A minibinder against a polyketide cyclase

The target was a polyketide cyclase from Pseudomonadota, possibly one domain of a larger protein. Its binding site combined short stretches of helix with loops bearing acidic side chains, glycines and prolines.

Target sequence: MTNKEIALDFFKECEEGKGWAGCQEYCAPDATFSCQAEALEGVDTLEAYTDWMQGLYEYMPNAGYETKSISTNEDVSHVSVYAVFTGTHTHEGGPVPPTGKSVRTDYVYVMELSGGRISHLTKIWNSAEAFKQAGWVD

Starting sequence of the 74-residue binder: SRYRRRALRFLRRHGLRKSERLADMMVYAARSGSRETAFRNLRMLFPYETGPSREVLREFERFFEELAAEVDAE

A model of the two together, with the target as the first chain:
Amino acid sequence: MTNKEIALDFFKECEEGKGWAGCQEYCAPDATFSCQAEALEGVDTLEAYTDWMQGLYEYMPNAGYETKSISTNEDVSHVSVYAVFTGTHTHEGGPVPPTGKSVRTDYVYVMELSGGRISHLTKIWNSAEAFKQAGWVD
Amino acid sequence: SRYRRRALRFLRRHGLRKSERLADMMVYAARSGSRETAFRNLRMLFPYETGPSREVLREFERFFEELAAEVDAE
């Protein structure tokens, strides 16, 4: 598989909430994660992040995403996906009772590949906006 | 409730004024049928509300485990 194919397969499995179990085949076993959003403070492994994504489906079972663009650097060691997340807080599992509110939030994955495996994911995301749309904060 | 007052006391120890909503969220999450997921979401909101601090997050995790254990013992 090409680096682009590996990254896009990982993106699909991760965003469909498959967790580390569904995502690990595309990743280095010690793959890392970073995001400047304070909500993801302390999440620094790709395993922890993929399980975080899986948990979303418990309280937003209609969660989904819309891919907007896919880009690479010249040697395809970095694959980037700009997408929009959608979901509605209809079930238990959020920090408050179900709000019935929907979210529609932009994000970017920048996936770094080494040896045909994802070694690092940087997520660019405004978590404060997502929390406001969900009705969890003002 | 006693759980809410404990949550408020914990938050005040960490300088969080007007934290009644966050205390209510903590009690709600502890009683949730999907507690692990609710805790993860609350844990991720917590640095947004309190600022980034690994020490405060670790103390919150311990406090929440104690709160959840008491809820389970009811």

No binder was made or assayed; all structures and binding effects here are predictions. Each mutant was built from and compared with the working design, the best binder up to that point.

The binder mutation N41W weakened the modelled interaction. In helix 3, N41 had hydrogen-bonded to target Y59 and the G93 backbone while resting against P95. The mutant could not be placed reliably, but tryptophan was probably too bulky to reproduce this arrangement.

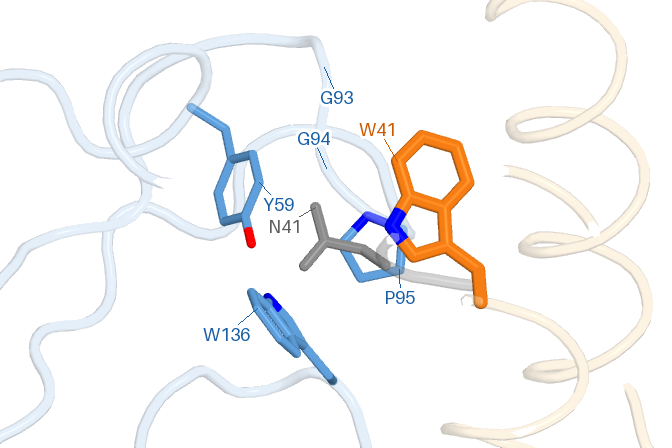
N41W near target Y59, G93 and P95, with the old side chain gray, the new one orange and target residues blue. Dashes in these pictures mark polar contacts in a single prediction; the discussion ignores those that don't recur across predictions.

Y28G with A38L made the modelled interaction much weaker. Y28, in helix 2, had covered target P95, V96 and P97 and hydrogen-bonded to E92, while A38, in helix 3, had made a backbone hydrogen bond with target G93. No dependable pose remained. Either removing the ring or crowding the backbone contact could have been responsible.

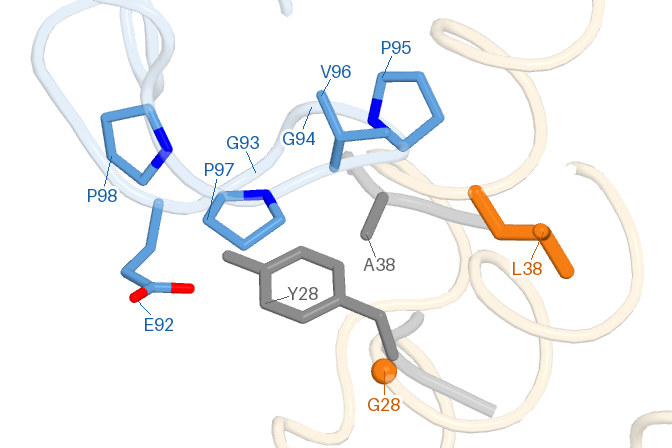
Y28G and A38L, overlaid on the earlier pose, beside the target stretch from E92 to P98.

With R54K, in helix 4, the modelled interaction became weaker and the pose uncertain. The arginine had only grazed target E41, and lysine kept its charge, so the contacts did not explain the loss.

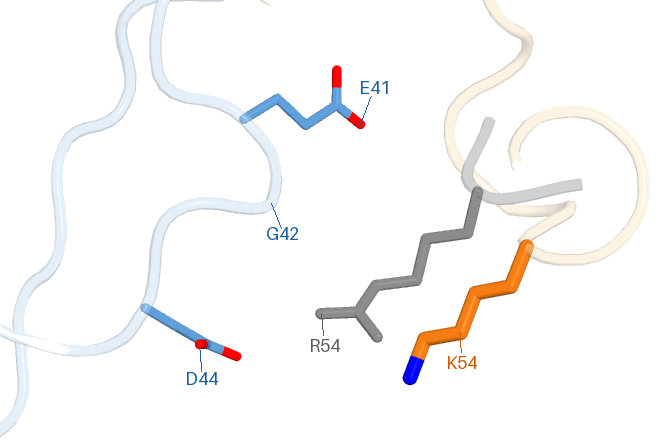
R54K near target E41, G42 and D44.

Pairing R21F with E49Q weakened the modelled interaction greatly. R21, in helix 2, had formed a salt bridge with target D138 and hydrogen bonds to the G135 and W136 backbone, whereas E49, in helix 3, had only brushed target V137. Phenylalanine can make neither kind of bond, making it the likelier cause, though the mutations were not separated and the pose was unreliable.

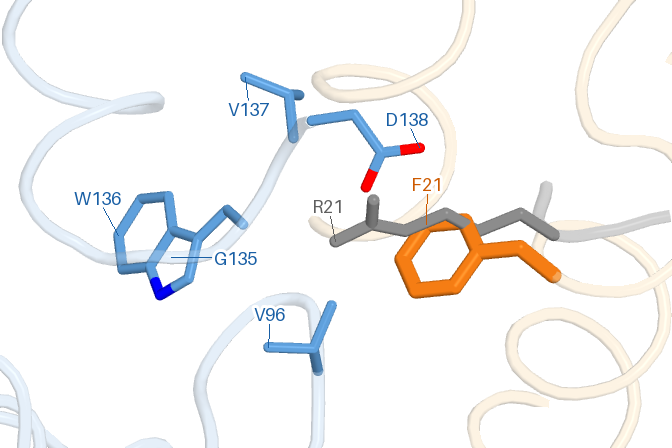
R21F beside target G135, W136, V137 and D138.

M44S made the modelled interaction much stronger. In helix 3, methionine had lain against target A39 and W52. Serine still touched A39, hydrogen-bonded to its backbone and contacted target F131, while binder S32 gained a hydrogen bond to target E92. A short polar side chain apparently suited the exposed loop backbone better than a long greasy one. This became the working design.

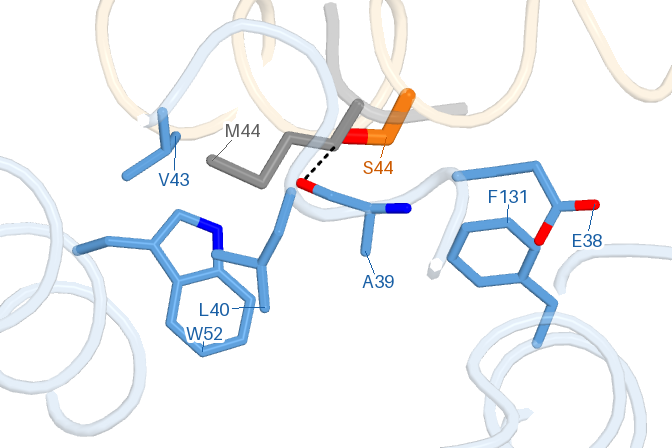
M44S among target A39, W52 and F131.

Combining T37K and L57F left the modelled interaction far weaker, with no trustworthy pose. T37, in helix 3, had hydrogen-bonded to target E58 and nestled against Y59 and G93; L57, in helix 4, had scarcely reached target E41. Lysine may have been too long despite its complementary charge, but the phenylalanine could also have contributed.

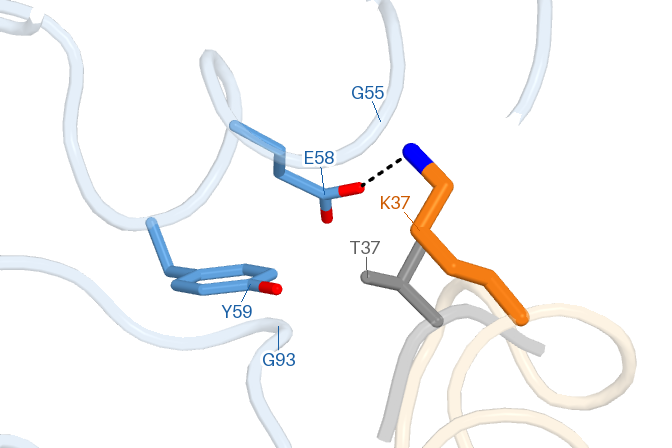
T37K near target G55, E58, Y59 and G93.

S34K together with Y48V also weakened the modelled interaction sharply. S34, in a binder loop, had touched target E92, and Y48, in helix 3, had rested on target A128. The mutant's placement was too uncertain to show which change mattered.

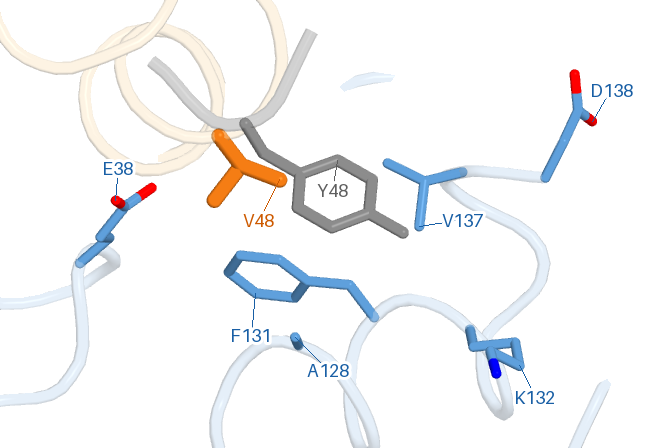
Y48V, from the double mutant, near target A128, F131 and V137.

Y48V alone made the modelled interaction much weaker, so it could account for the preceding loss without S34K. Again no reliable pose emerged. In this background, the shorter valine perhaps could not replace the tyrosine's contact with target A128.

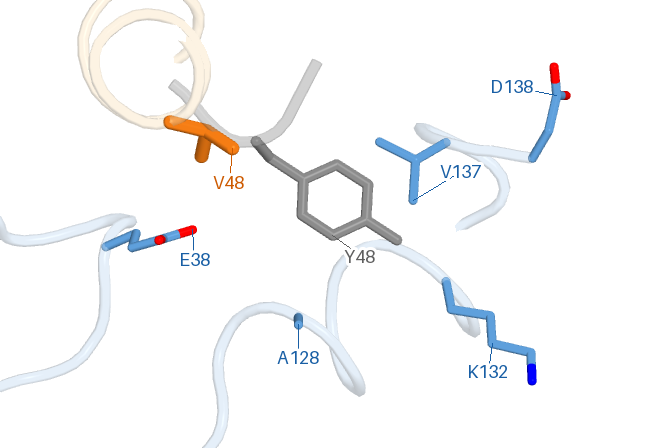
Y48V near target E38, A128 and V137.

After N41A, the modelled interaction was far weaker and the binder's position unclear. Alanine could not make the asparagine's hydrogen bonds to target Y59 and G93, and offered less surface to P95 and W136. This design seemed to depend on those contacts.

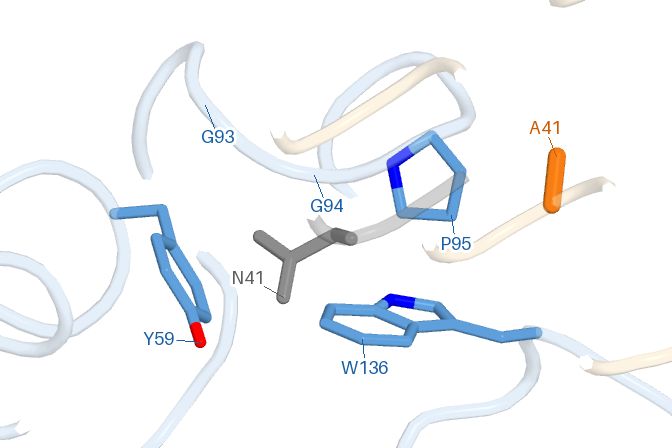
N41A, overlaid on the earlier pose, near target Y59, G93, P95 and W136.

A29V strengthened the modelled interaction. The alanine, in helix 2, had made no lasting contact, whereas valine reached target P95. Its extra methyl groups plausibly filled space against the nonpolar proline ring, and the mutation was kept.

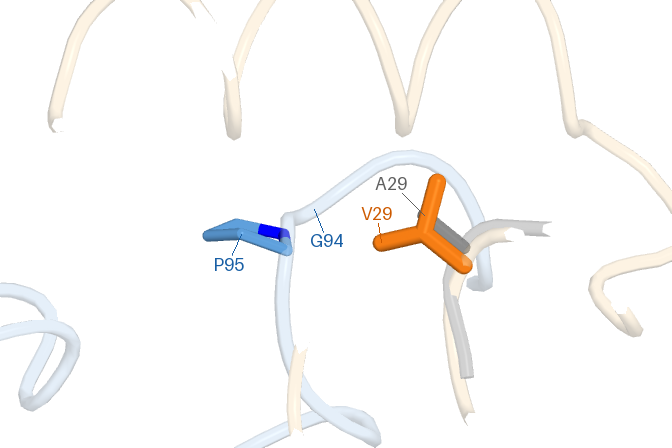
A29V beside target G94 and P95.

When T37N accompanied N41A, the modelled interaction grew stronger. N37 retained the threonine's hydrogen bond to target E58 and added bonds to the backbone of G55 and G93. A41 gave up the asparagine's hydrogen bonds but fitted against target Y59, G94 and P95. Elsewhere, binder Y28 bonded to target E92 and binder S44 to target W52, while binder G33, S34 and L42 lost contacts. N37 may have taken over the anchoring of G93, making alanine acceptable, although V29 was also new since N41A was tried alone. Both mutations entered the working design.

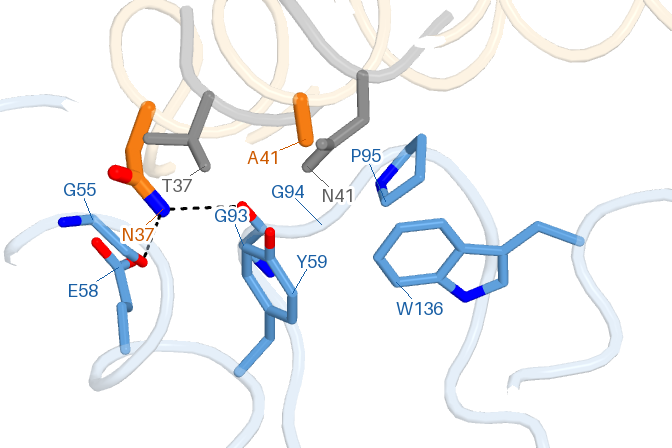
T37N and N41A among target G55, E58, Y59, G93 and P95.

R21I with R54D produced a much weaker modelled interaction and no credible pose. Isoleucine could not replace the bonds from R21 to target G135, W136 and D138. R54 had by now formed salt bridges with target E41 and D44, which aspartate would be expected to repel. Either change could explain the result.

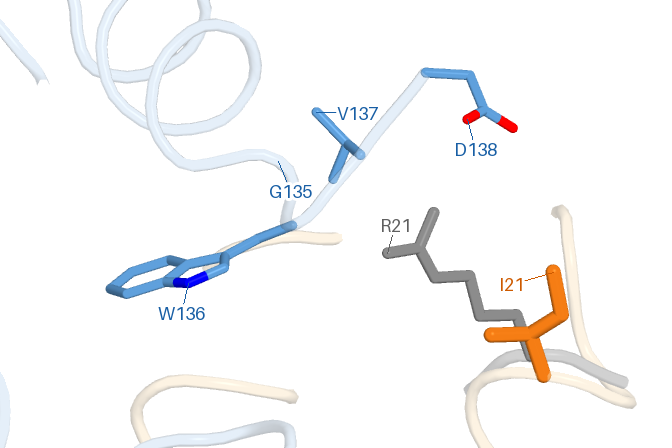
R21I, overlaid on the earlier pose, near target G135, W136 and D138.

A38Q weakened the modelled interaction severely. Glutamine touched target G93 and G94 and hydrogen-bonded to the G94 backbone, but the alanine's backbone-to-backbone bond with G93 disappeared, as did the bond from binder R21 to target W136. The larger side chain probably disturbed the close approach of helix and loop.

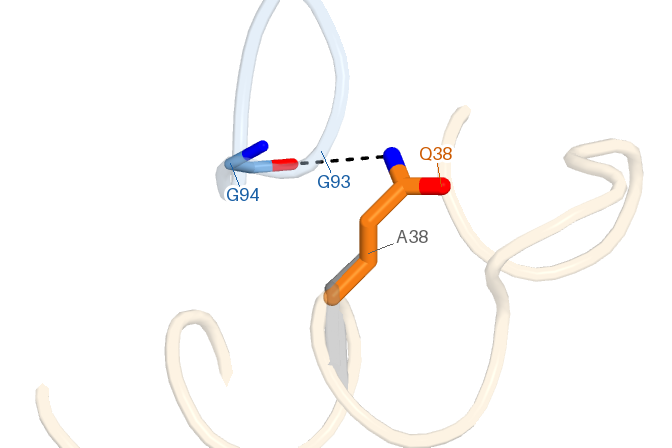
A38Q against target G93 and G94.

M25A and P47A together gave a stronger modelled interaction. In helix 2, methionine had leaned on target V96, which alanine hardly reached. In helix 3, position 47 exchanged contacts with target E38 and E41 for one with A39. Binder Y48 also gained target A39 and binder R54 settled against target E41 and G42, while binder L45 lost target W136. Removing a proline may have relaxed the helix, but neither mutation was tried alone. Both were carried forward.

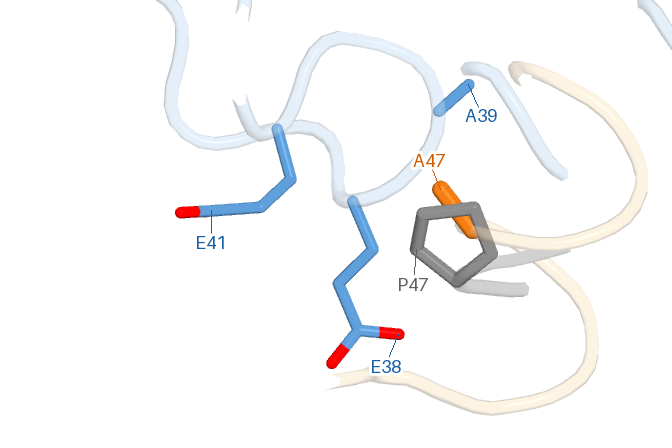
P47A near target E38, A39 and E41.

In this new background, Y48V left the modelled interaction essentially unchanged. Valine kept the tyrosine's contacts with target A39, A128 and F131, exchanging V137 for E38. Binder R21, S44 and L45 gained contacts, while binder N37 and A38 lost their hydrogen bonds to target G93. The intervening mutations had apparently made the ring less necessary, but the working design retained it.

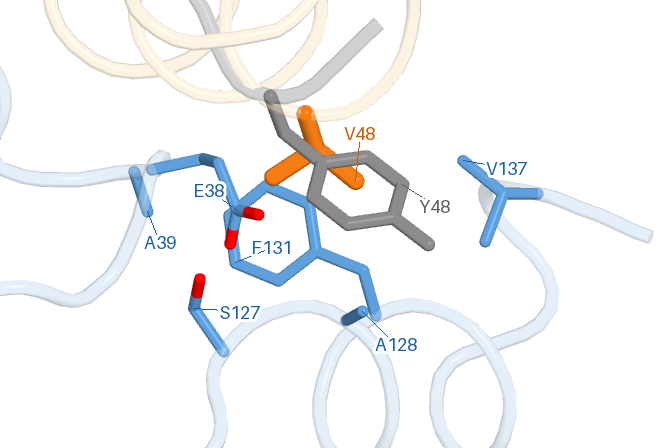
Y48V among target E38, A39, A128, F131 and V137.

N37Y made the modelled interaction weaker. Tyrosine still lay against target G55 and E58 but lacked the asparagine's backbone hydrogen bonds to G55 and G93. Binder S34 lost its bond to target E58, and a new contact between binder R40 and target D51 evidently did not compensate. Compact polar side chains seemed better matched to this spot.

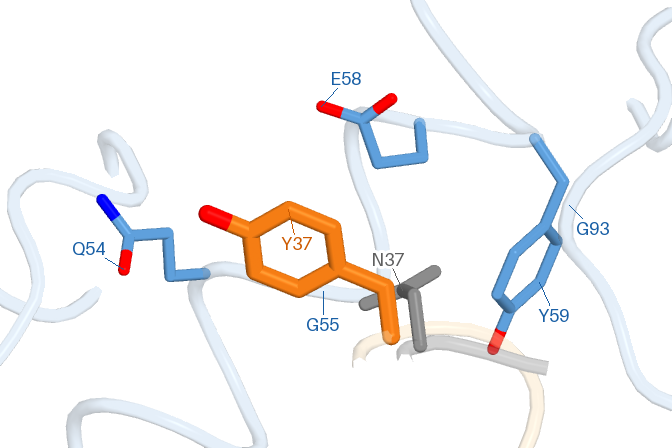
N37Y near target G55, E58 and G93.

The best design overall carried M25A, A29V, T37N, N41A, M44S and P47A. Its modelled interaction was much stronger than that of the starting binder, and its interface was predicted with confidence.

Final sequence: SRYRRRALRFLRRHGLRKSERLADAMVYVARSGSRENAFRALRSLFAYETGPSREVLREFERFFEELAAEVDAE

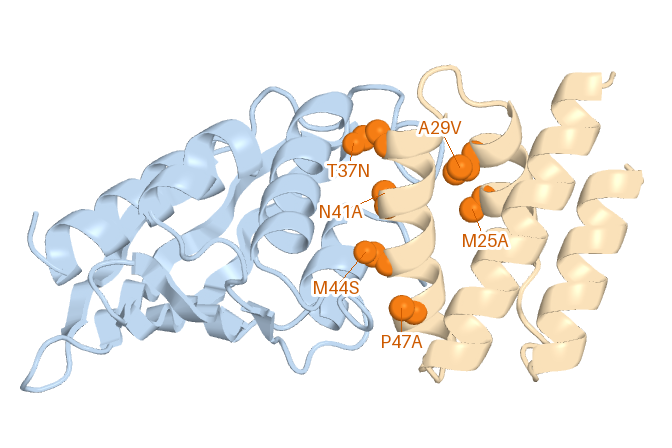
The final complex, with the target pale blue, the binder pale orange and side chains that differ from the start shown as orange spheres.

For this target, the predictions favored small side chains where binder helix 3 approached the loops: serine at 44 to bond with target A39 and W52, alanine at 38 against the target G93 backbone, and asparagine at 37 to bridge target G55, E58 and G93. Alanine at 41 was favored only in the design that also had N37 and V29, and alanines at 25 and 47 were supported only as a pair.

Around this core, the preferred models placed binder Y28 and V29 over the proline-rich loop at target P95, binder L45 and Y48 against the nonpolar patch at target F131, and binder R54 beside the acidic target E41 and D44. R21 was best left alone, although it was changed only in double mutants and was not among the final contacts. The predictions argued against bulky side chains at binder positions 37, 38 and 41, and against shortening Y48, which was at best neutral.